Recognition of AF_1993 by a designed minibinder

A tyrosine stood out from an exposed strand of the target, the uncharacterized protein AF_1993 of Archaeoglobus fulgidus, flanked by residues whose backbones could pair with another strand. The binder was a designed protein of 93 residues. All structures and changes in binding described here were computed, and none was measured experimentally.

Target sequence: NYYYEANYDKELVAYDEGVFNDRVHFTSELLGPGTYRIIAGGTGIVEDIEIIDRSGNVVAKHEDTTNLLYGSSNSFVVRVNYAPPNPGEEYEATIEIYRYVEK

Starting binder: SKVRITIKIEADSPEEAKKLLREILKFALELARKLGITVRYRIKIEDGTIEIEIFVEAEDPEVAREFAKKIEQLAREIADQMGVKVEITIEVE

Backbone model:
């Protein structure tokens, strides 16, 4: 991560937060080609981070991280799925998406 | 046809590993542009090791395979020049 930070500027392209008690998801706008960092946070369960192509197809699903460094040579949408830690329990959810740009 | 190329980079320093990653990604994106194909990638960076997974989809299976071979060849060549160890796996889905 430090190498990317030293050689690239980082631009926040999406942010959202809220308090929920049911399953919710955050879906980004269509993101252009490039390298992105997707950070899903809060007190809820992050079930997965999905990558969706221009046609609406899920082309990747990441269940093993809440801090994903990902990129594409084409446009895509990010969808992050959240769930309460326990049924009906209130939780916080946050999403940050940064784009790396060459200096 | 879908191909996944996994390159695990182990170097003496994080800077060497990141340099190799940048060269590999730069080449992959350039080749993808020339061939008119889409590539996607995931990068994992932990404790001086870097892993990049490159996903390519092409209508012609041979194009996807040749893309993967060229990426592997470049990665091994640069790694050898730098004295950096790499482990490369190519999987067809």
């Amino acid at each position: 991560n430090y190498y990317y930070e030293a050689n690239y500027d980082k631009e926040l392209v999406a942010y959202d937060e809220g308090v929920f008690n049911d399953r919710v998801h955050f879906t980004s706008e269509l993101l252009g080609p490039g390298t992105y960092r997707i950070i899903a946070g809060g007190t809820g369960i992050v079930e997965d981070i999905e990558i969706i192509d221009r046609s609406g197809n899920v082309v990747a699903k990441h269940e093993d991280t809440t801090n994903l460094l990902y990129g594409s040579s084409n446009s895509f949408v990010v969808r992050v799925n959240y769930a309460p830690p326990n049924p009906g329990e209130e939780y916080e959810a946050t999403i940050e998406i940064y784009r790396y740009v060459e200096k | 046809s879908k191909v996944r190329i996994t390159i695990k980079i182990e170097a003496d320093s994080p800077e060497e590993a990141k340099k190799l990653l940048r060269e590999i990604l730069k080449f992959a994106l350039e080749l993808a542009r020339k061939l008119g194909i889409t590539v996607r990638y995931r990068i994992k960076i932990e404790d001086g090791t870097i892993e990049i997974e490159i996903f390519v989809e092409a209508e012609d299976p041979e194009v996807a395979r040749e893309f993967a071979k060229k990426i592997e060849q470049l990665a091994r060549e640069i790694a050898d020049q730098m004295g950096v160890k790499v482990e490369i796996t190519i999987e067809v889905e």

That tyrosine, target Tyr70, lay against binder Arg40. Binder Val39, Tyr41 and Ile43 formed backbone hydrogen bonds with target Ser73, Gly71 and Leu69, while the binder's first helix reached target Tyr3. Each mutant was compared with the parent sequence, the best design up to that point.

(1) Glutamate in place of Arg22, with methionine in place of Arg40, was predicted to be slightly beneficial. On the binder's second strand, methionine rested on target Val59 and Tyr70 as arginine had, both offering a long aliphatic chain. Helical position 22 traded a glancing contact with target Tyr3 for one with Tyr8. Neither change clearly explained the gain, and both entered the parent sequence.

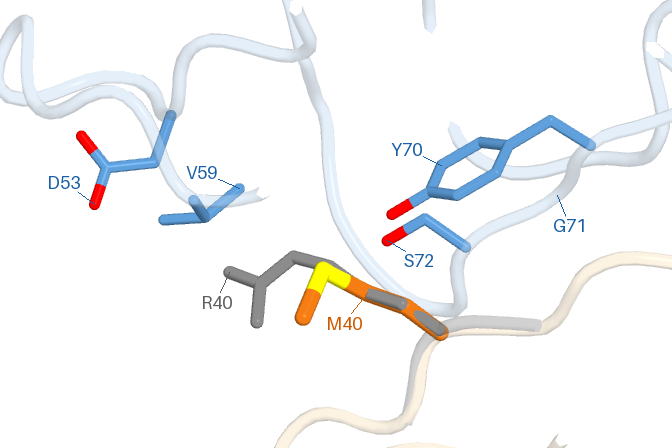
Methionine (orange) in place of binder Arg40 (gray), with target Val59 and Tyr70 (blue). Dashes in these pictures mark polar contacts in a single prediction; the description keeps to bonds found in a majority of the models.

(2) Arginine in place of both Met40 and Phe55 was predicted to be neutral. Arg40 covered the same target pair, Val59 and Tyr70, and position 55, on the third strand, had no lasting contact in either form. The parent sequence stood.

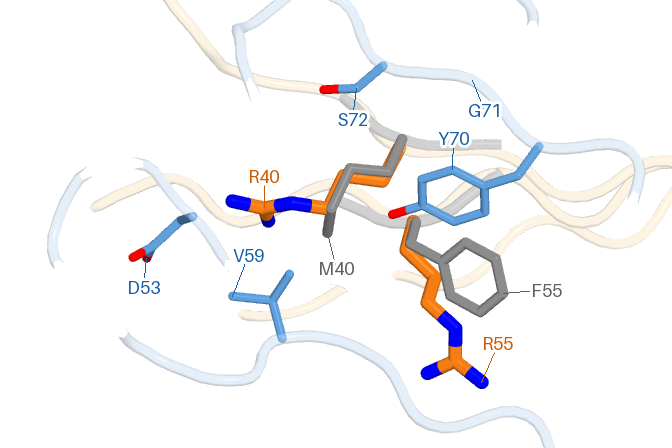
Arginine in place of binder Met40 and Phe55, with target Val59 and Tyr70.

(3) With arginine in place of Met40 and phenylalanine in place of Ile45, binding was expected to stay about the same. Position 40 kept its partners. Further along the second strand, Phe45 retained target Asn1 but exchanged Tyr3 for Leu69, so the ring apparently relocated packing without improving it. Neither substitution was kept.

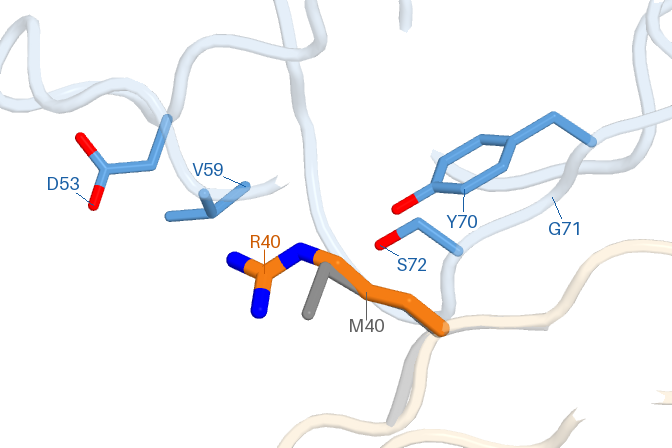
Arginine in place of binder Met40, with target Val59, Tyr70 and Ser72.

(4) Arginine in place of Met40, together with isoleucine in place of Glu57, was expected to help slightly. The contacts did not show why: Arg40 again lay on target Val59 and Tyr70, and position 57, on the third strand, remained outside the interface. This mutant became the parent sequence.

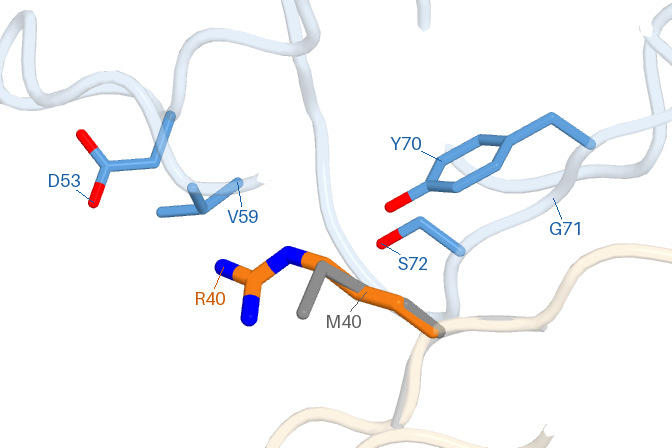
Arginine in place of binder Met40, with target Asp53, Val59 and Tyr70.

(5) Asparagine in place of Val39 and phenylalanine in place of Arg40 were together predicted to be deleterious. Asn39, in the loop before the second strand, added hydrogen bonds to target Ser72 and Ser73, and Phe40 spread beyond target Val59 and Tyr70 to Ile51, Ser72 and Phe76. Elsewhere, binder Arg42 lost a hydrogen bond to target His62, and binder Glu22 approached the like-charged target Glu102. Such costs may have outweighed the broader packing, and the mutant was discarded.

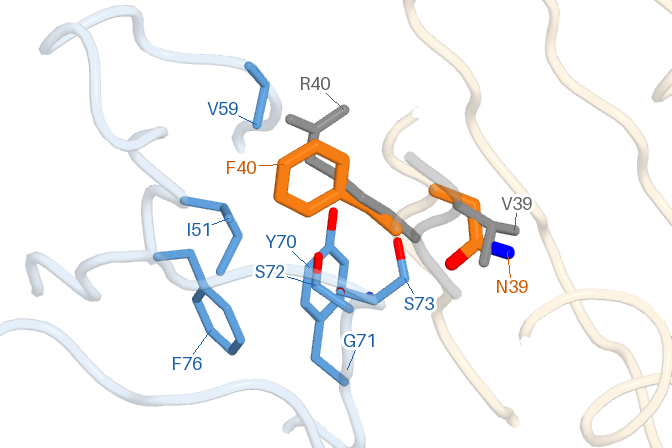
Asparagine in place of binder Val39 and phenylalanine in place of Arg40, with target Ile51, Val59, Tyr70, Ser73 and Phe76.

(6) Methionine in place of Leu25, with glutamate in place of Ile57, was expected to hurt slightly. Neither the helical nor the strand position engaged the target before or after, which suggested an effect within the binder's own fold. The parent sequence was retained.

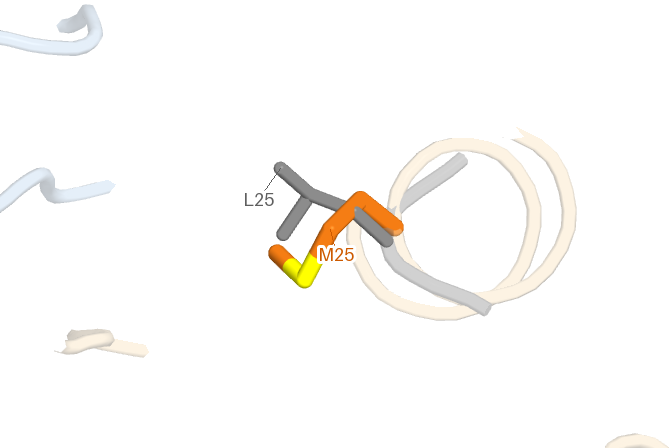
Methionine in place of binder Leu25.

(7) For tyrosine in place of Phe55 and glutamate in place of Ile57, the predicted effect was neutral. Both third-strand positions stayed out of the interface, and contacts along the first helix were merely redistributed. Neither substitution was adopted.

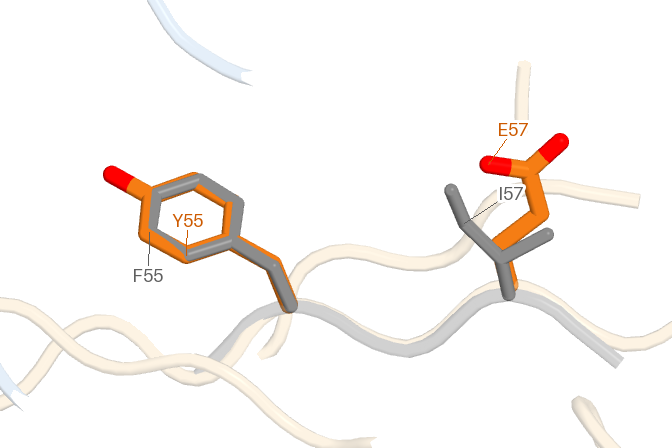
Tyrosine in place of binder Phe55 and glutamate in place of Ile57.

(8) Tyrosine in place of both Lys18 and Thr38 was predicted to be deleterious. On the helix, Tyr18 gave up lysine's contact with target Asn7, lay against Tyr3 and Tyr4, and hydrogen-bonded to the Asn1 backbone. In the loop, Tyr38 settled on target Asn74, which threonine had only brushed. Binder Leu29 and Tyr41, however, lost their packing against target Ser73 and Ser72, respectively, so the new rings may have disturbed the fit along the paired strand. The mutant was set aside.

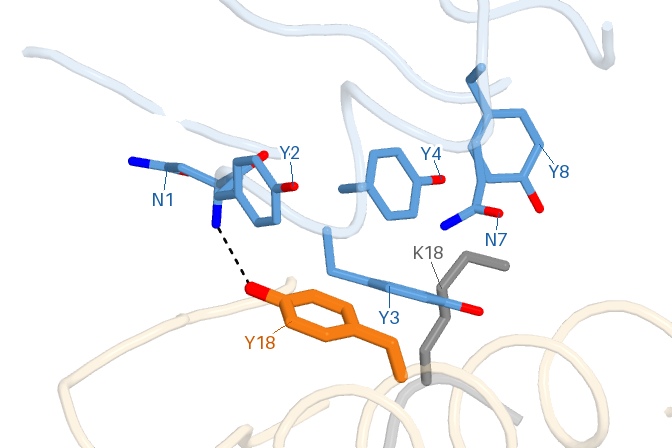
Tyrosine in place of binder Lys18, with target Asn1, Tyr3, Tyr4 and Asn7.

(9) Glutamate in place of both Arg4 and Ile57 was expected to help slightly. Neither position, on the first and third strands, held a contact with the target. Elsewhere, binder Ile43 gained target Tyr4, and binder Arg42 switched from hydrogen bonding to packing with target His62. The effect was presumably indirect, perhaps through surface charge. Both substitutions were carried forward.

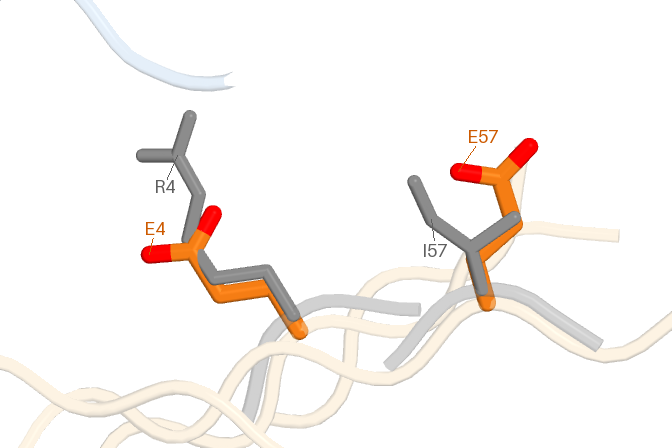
Glutamate in place of binder Arg4 and Ile57.

(10) A mutant with arginine in place of Glu4, glycine in place of Ala11 and leucine in place of Ala17 was predicted to be deleterious. Positions 4 and 11 remained outside the interface, helical Leu17 only grazed target Tyr3 as alanine had, and binder Ile43 lost target Tyr4. A loop loosened by glycine or the restored positive charge could have contributed. The parent sequence was unchanged.

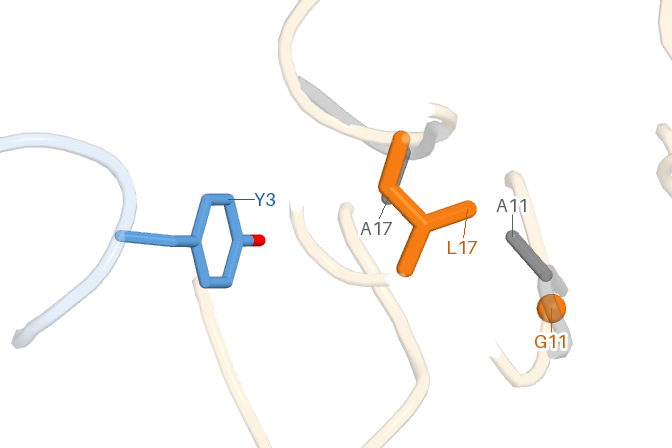
Glycine in place of binder Ala11 and leucine in place of Ala17, with target Tyr3.

(11) Arginine in place of both Glu4 and Thr38 was expected to hurt severely. Arg38 leaned on target Asn74, Arg4 found no target partner, and binder Leu21 lost target Tyr4. These modest shifts hardly explained so large a penalty, although the added positive charge was a possible cause. Both substitutions were dropped.

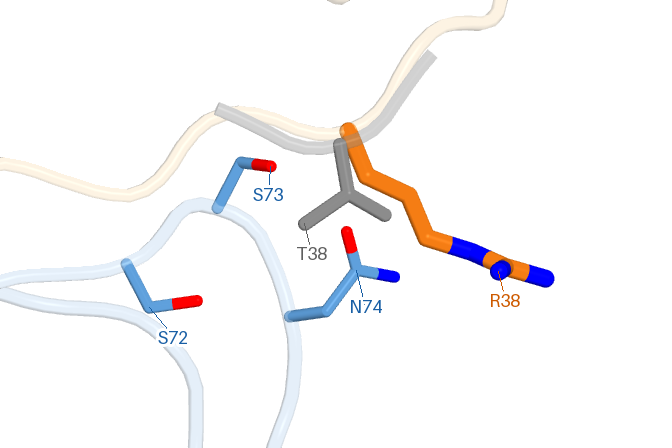
Arginine in place of binder Thr38, with target Ser72, Ser73 and Asn74.

(12) Isoleucine in place of Val39 was predicted to be neutral. The loop residue kept its hydrogen bonds to target Ser73 and added one to Ser72. All came from its backbone, which probably explained why a slightly larger branched side chain mattered little. Valine stayed.

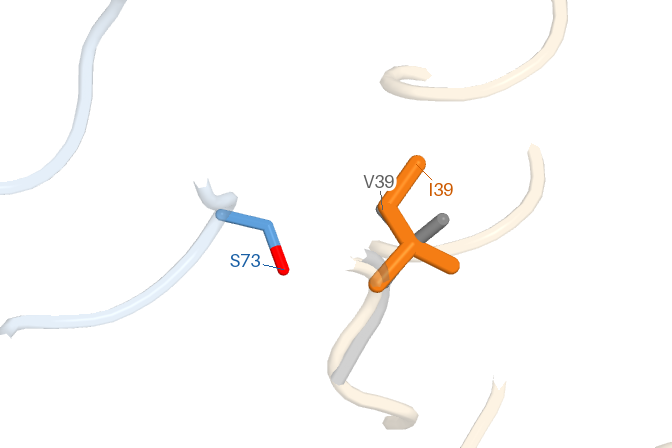
Isoleucine in place of binder Val39, with target Ser73.

(13) Leucine in place of Lys18, with arginine in place of Lys26, was expected neither to help nor to hurt. Of these helical residues, Arg26 remained uninvolved, while Leu18 reached beyond target Asn7 to Tyr4 and Tyr8. Binder Leu21 and Ile43 both lost target Tyr4, perhaps cancelling the gain. The mutant was not retained.

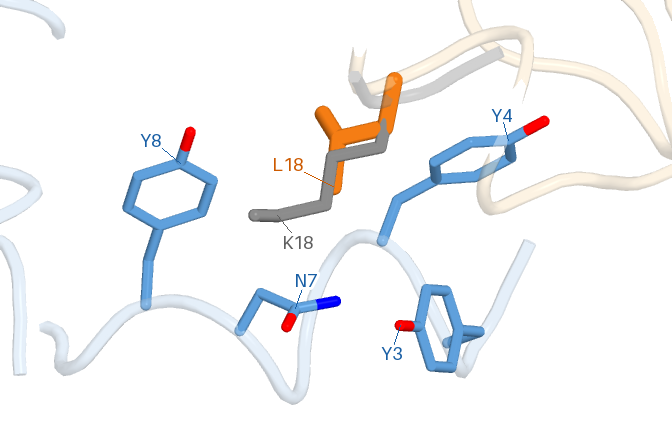
Leucine in place of binder Lys18, with target Tyr4, Asn7 and Tyr8.

(14) Phenylalanine in place of Lys18 and isoleucine in place of Thr38 were jointly predicted to be slightly beneficial. Phe18 nestled among target Tyr3, Tyr4, Asn7 and Tyr8, a setting suited to an aromatic ring, and Ile38 firmed up the loop's contact with target Asn74. In contrast to the tyrosine pair at these positions, they preserved the packing on target Ser72 and Ser73. Their contributions could not be separated, and both joined the parent sequence.

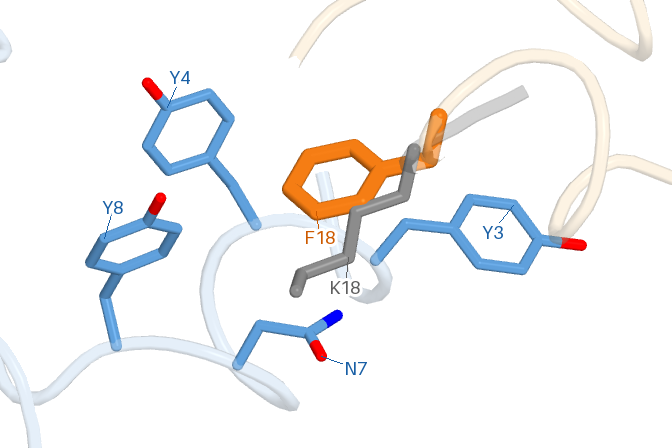
Phenylalanine in place of binder Lys18, with target Tyr3, Tyr4, Asn7 and Tyr8.

(15) Phenylalanine in place of both Ile38 and Ile50 was expected to help slightly. Phe38 stayed on target Asn74, and Phe50 reached from the third strand to target Tyr3, which isoleucine had not engaged. Binder Arg40 also gained a hydrogen bond to target Tyr70. Either ring could have been responsible, and both were kept.

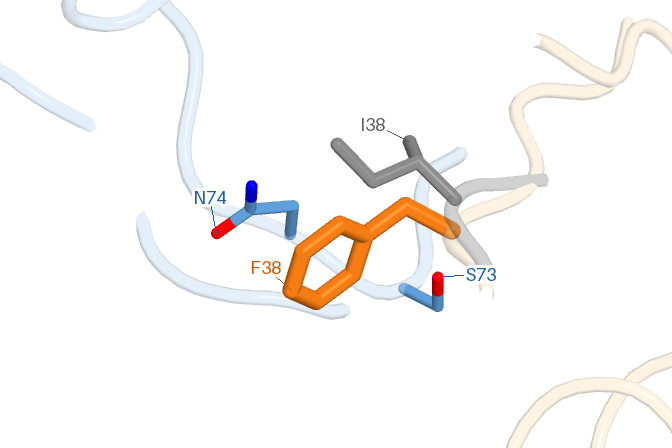
Phenylalanine in place of binder Ile38, with target Ser73 and Asn74.

Mutant 15 was the best design overall. It differed from the start by Glu4, Phe18, Glu22, Phe38 and Phe50, and its small steps added up to a large predicted improvement, with a confidently modelled interface.

Final binder: SKVEITIKIEADSPEEAFKLLEEILKFALELARKLGIFVRYRIKIEDGTFEIEIFVEAEDPEVAREFAKKIEQLAREIADQMGVKVEITIEVE

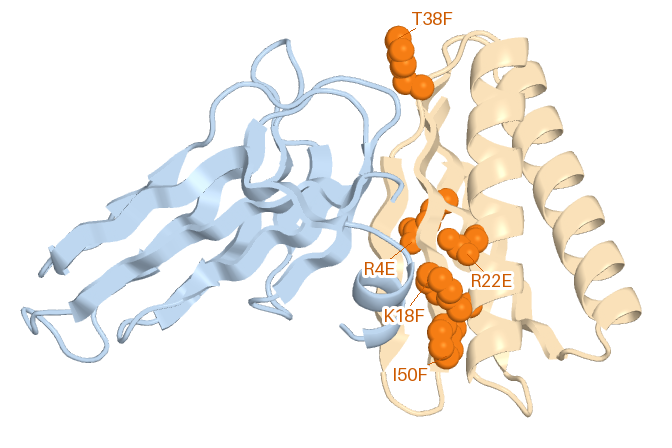
The final complex, with the target pale blue, the binder pale orange and the side chains that differed from the start as orange spheres.

The predictions favored a binder that paired its backbone at positions 39, 41 and 43 with the exposed target strand. Valine or isoleucine served at 39, and a long side chain, arginine or methionine, lay across target Val59 and Tyr70 at 40. Three anchors were never varied: binder Tyr41 on target Thr35, Arg42 in a salt bridge with target Asp64, and Ile43 on target Leu69. Around this core, the preferred designs set phenylalanines at 18 and 50 against the target's N-terminal tyrosines, placed a nonpolar residue at 38 on target Asn74, and carried glutamate at 4 and 22. The combinations to avoid, by prediction, were tyrosines at 18 and 38, Asn39 with Phe40, Arg4 with Gly11 and Leu17, and above all arginines at 4 and 38.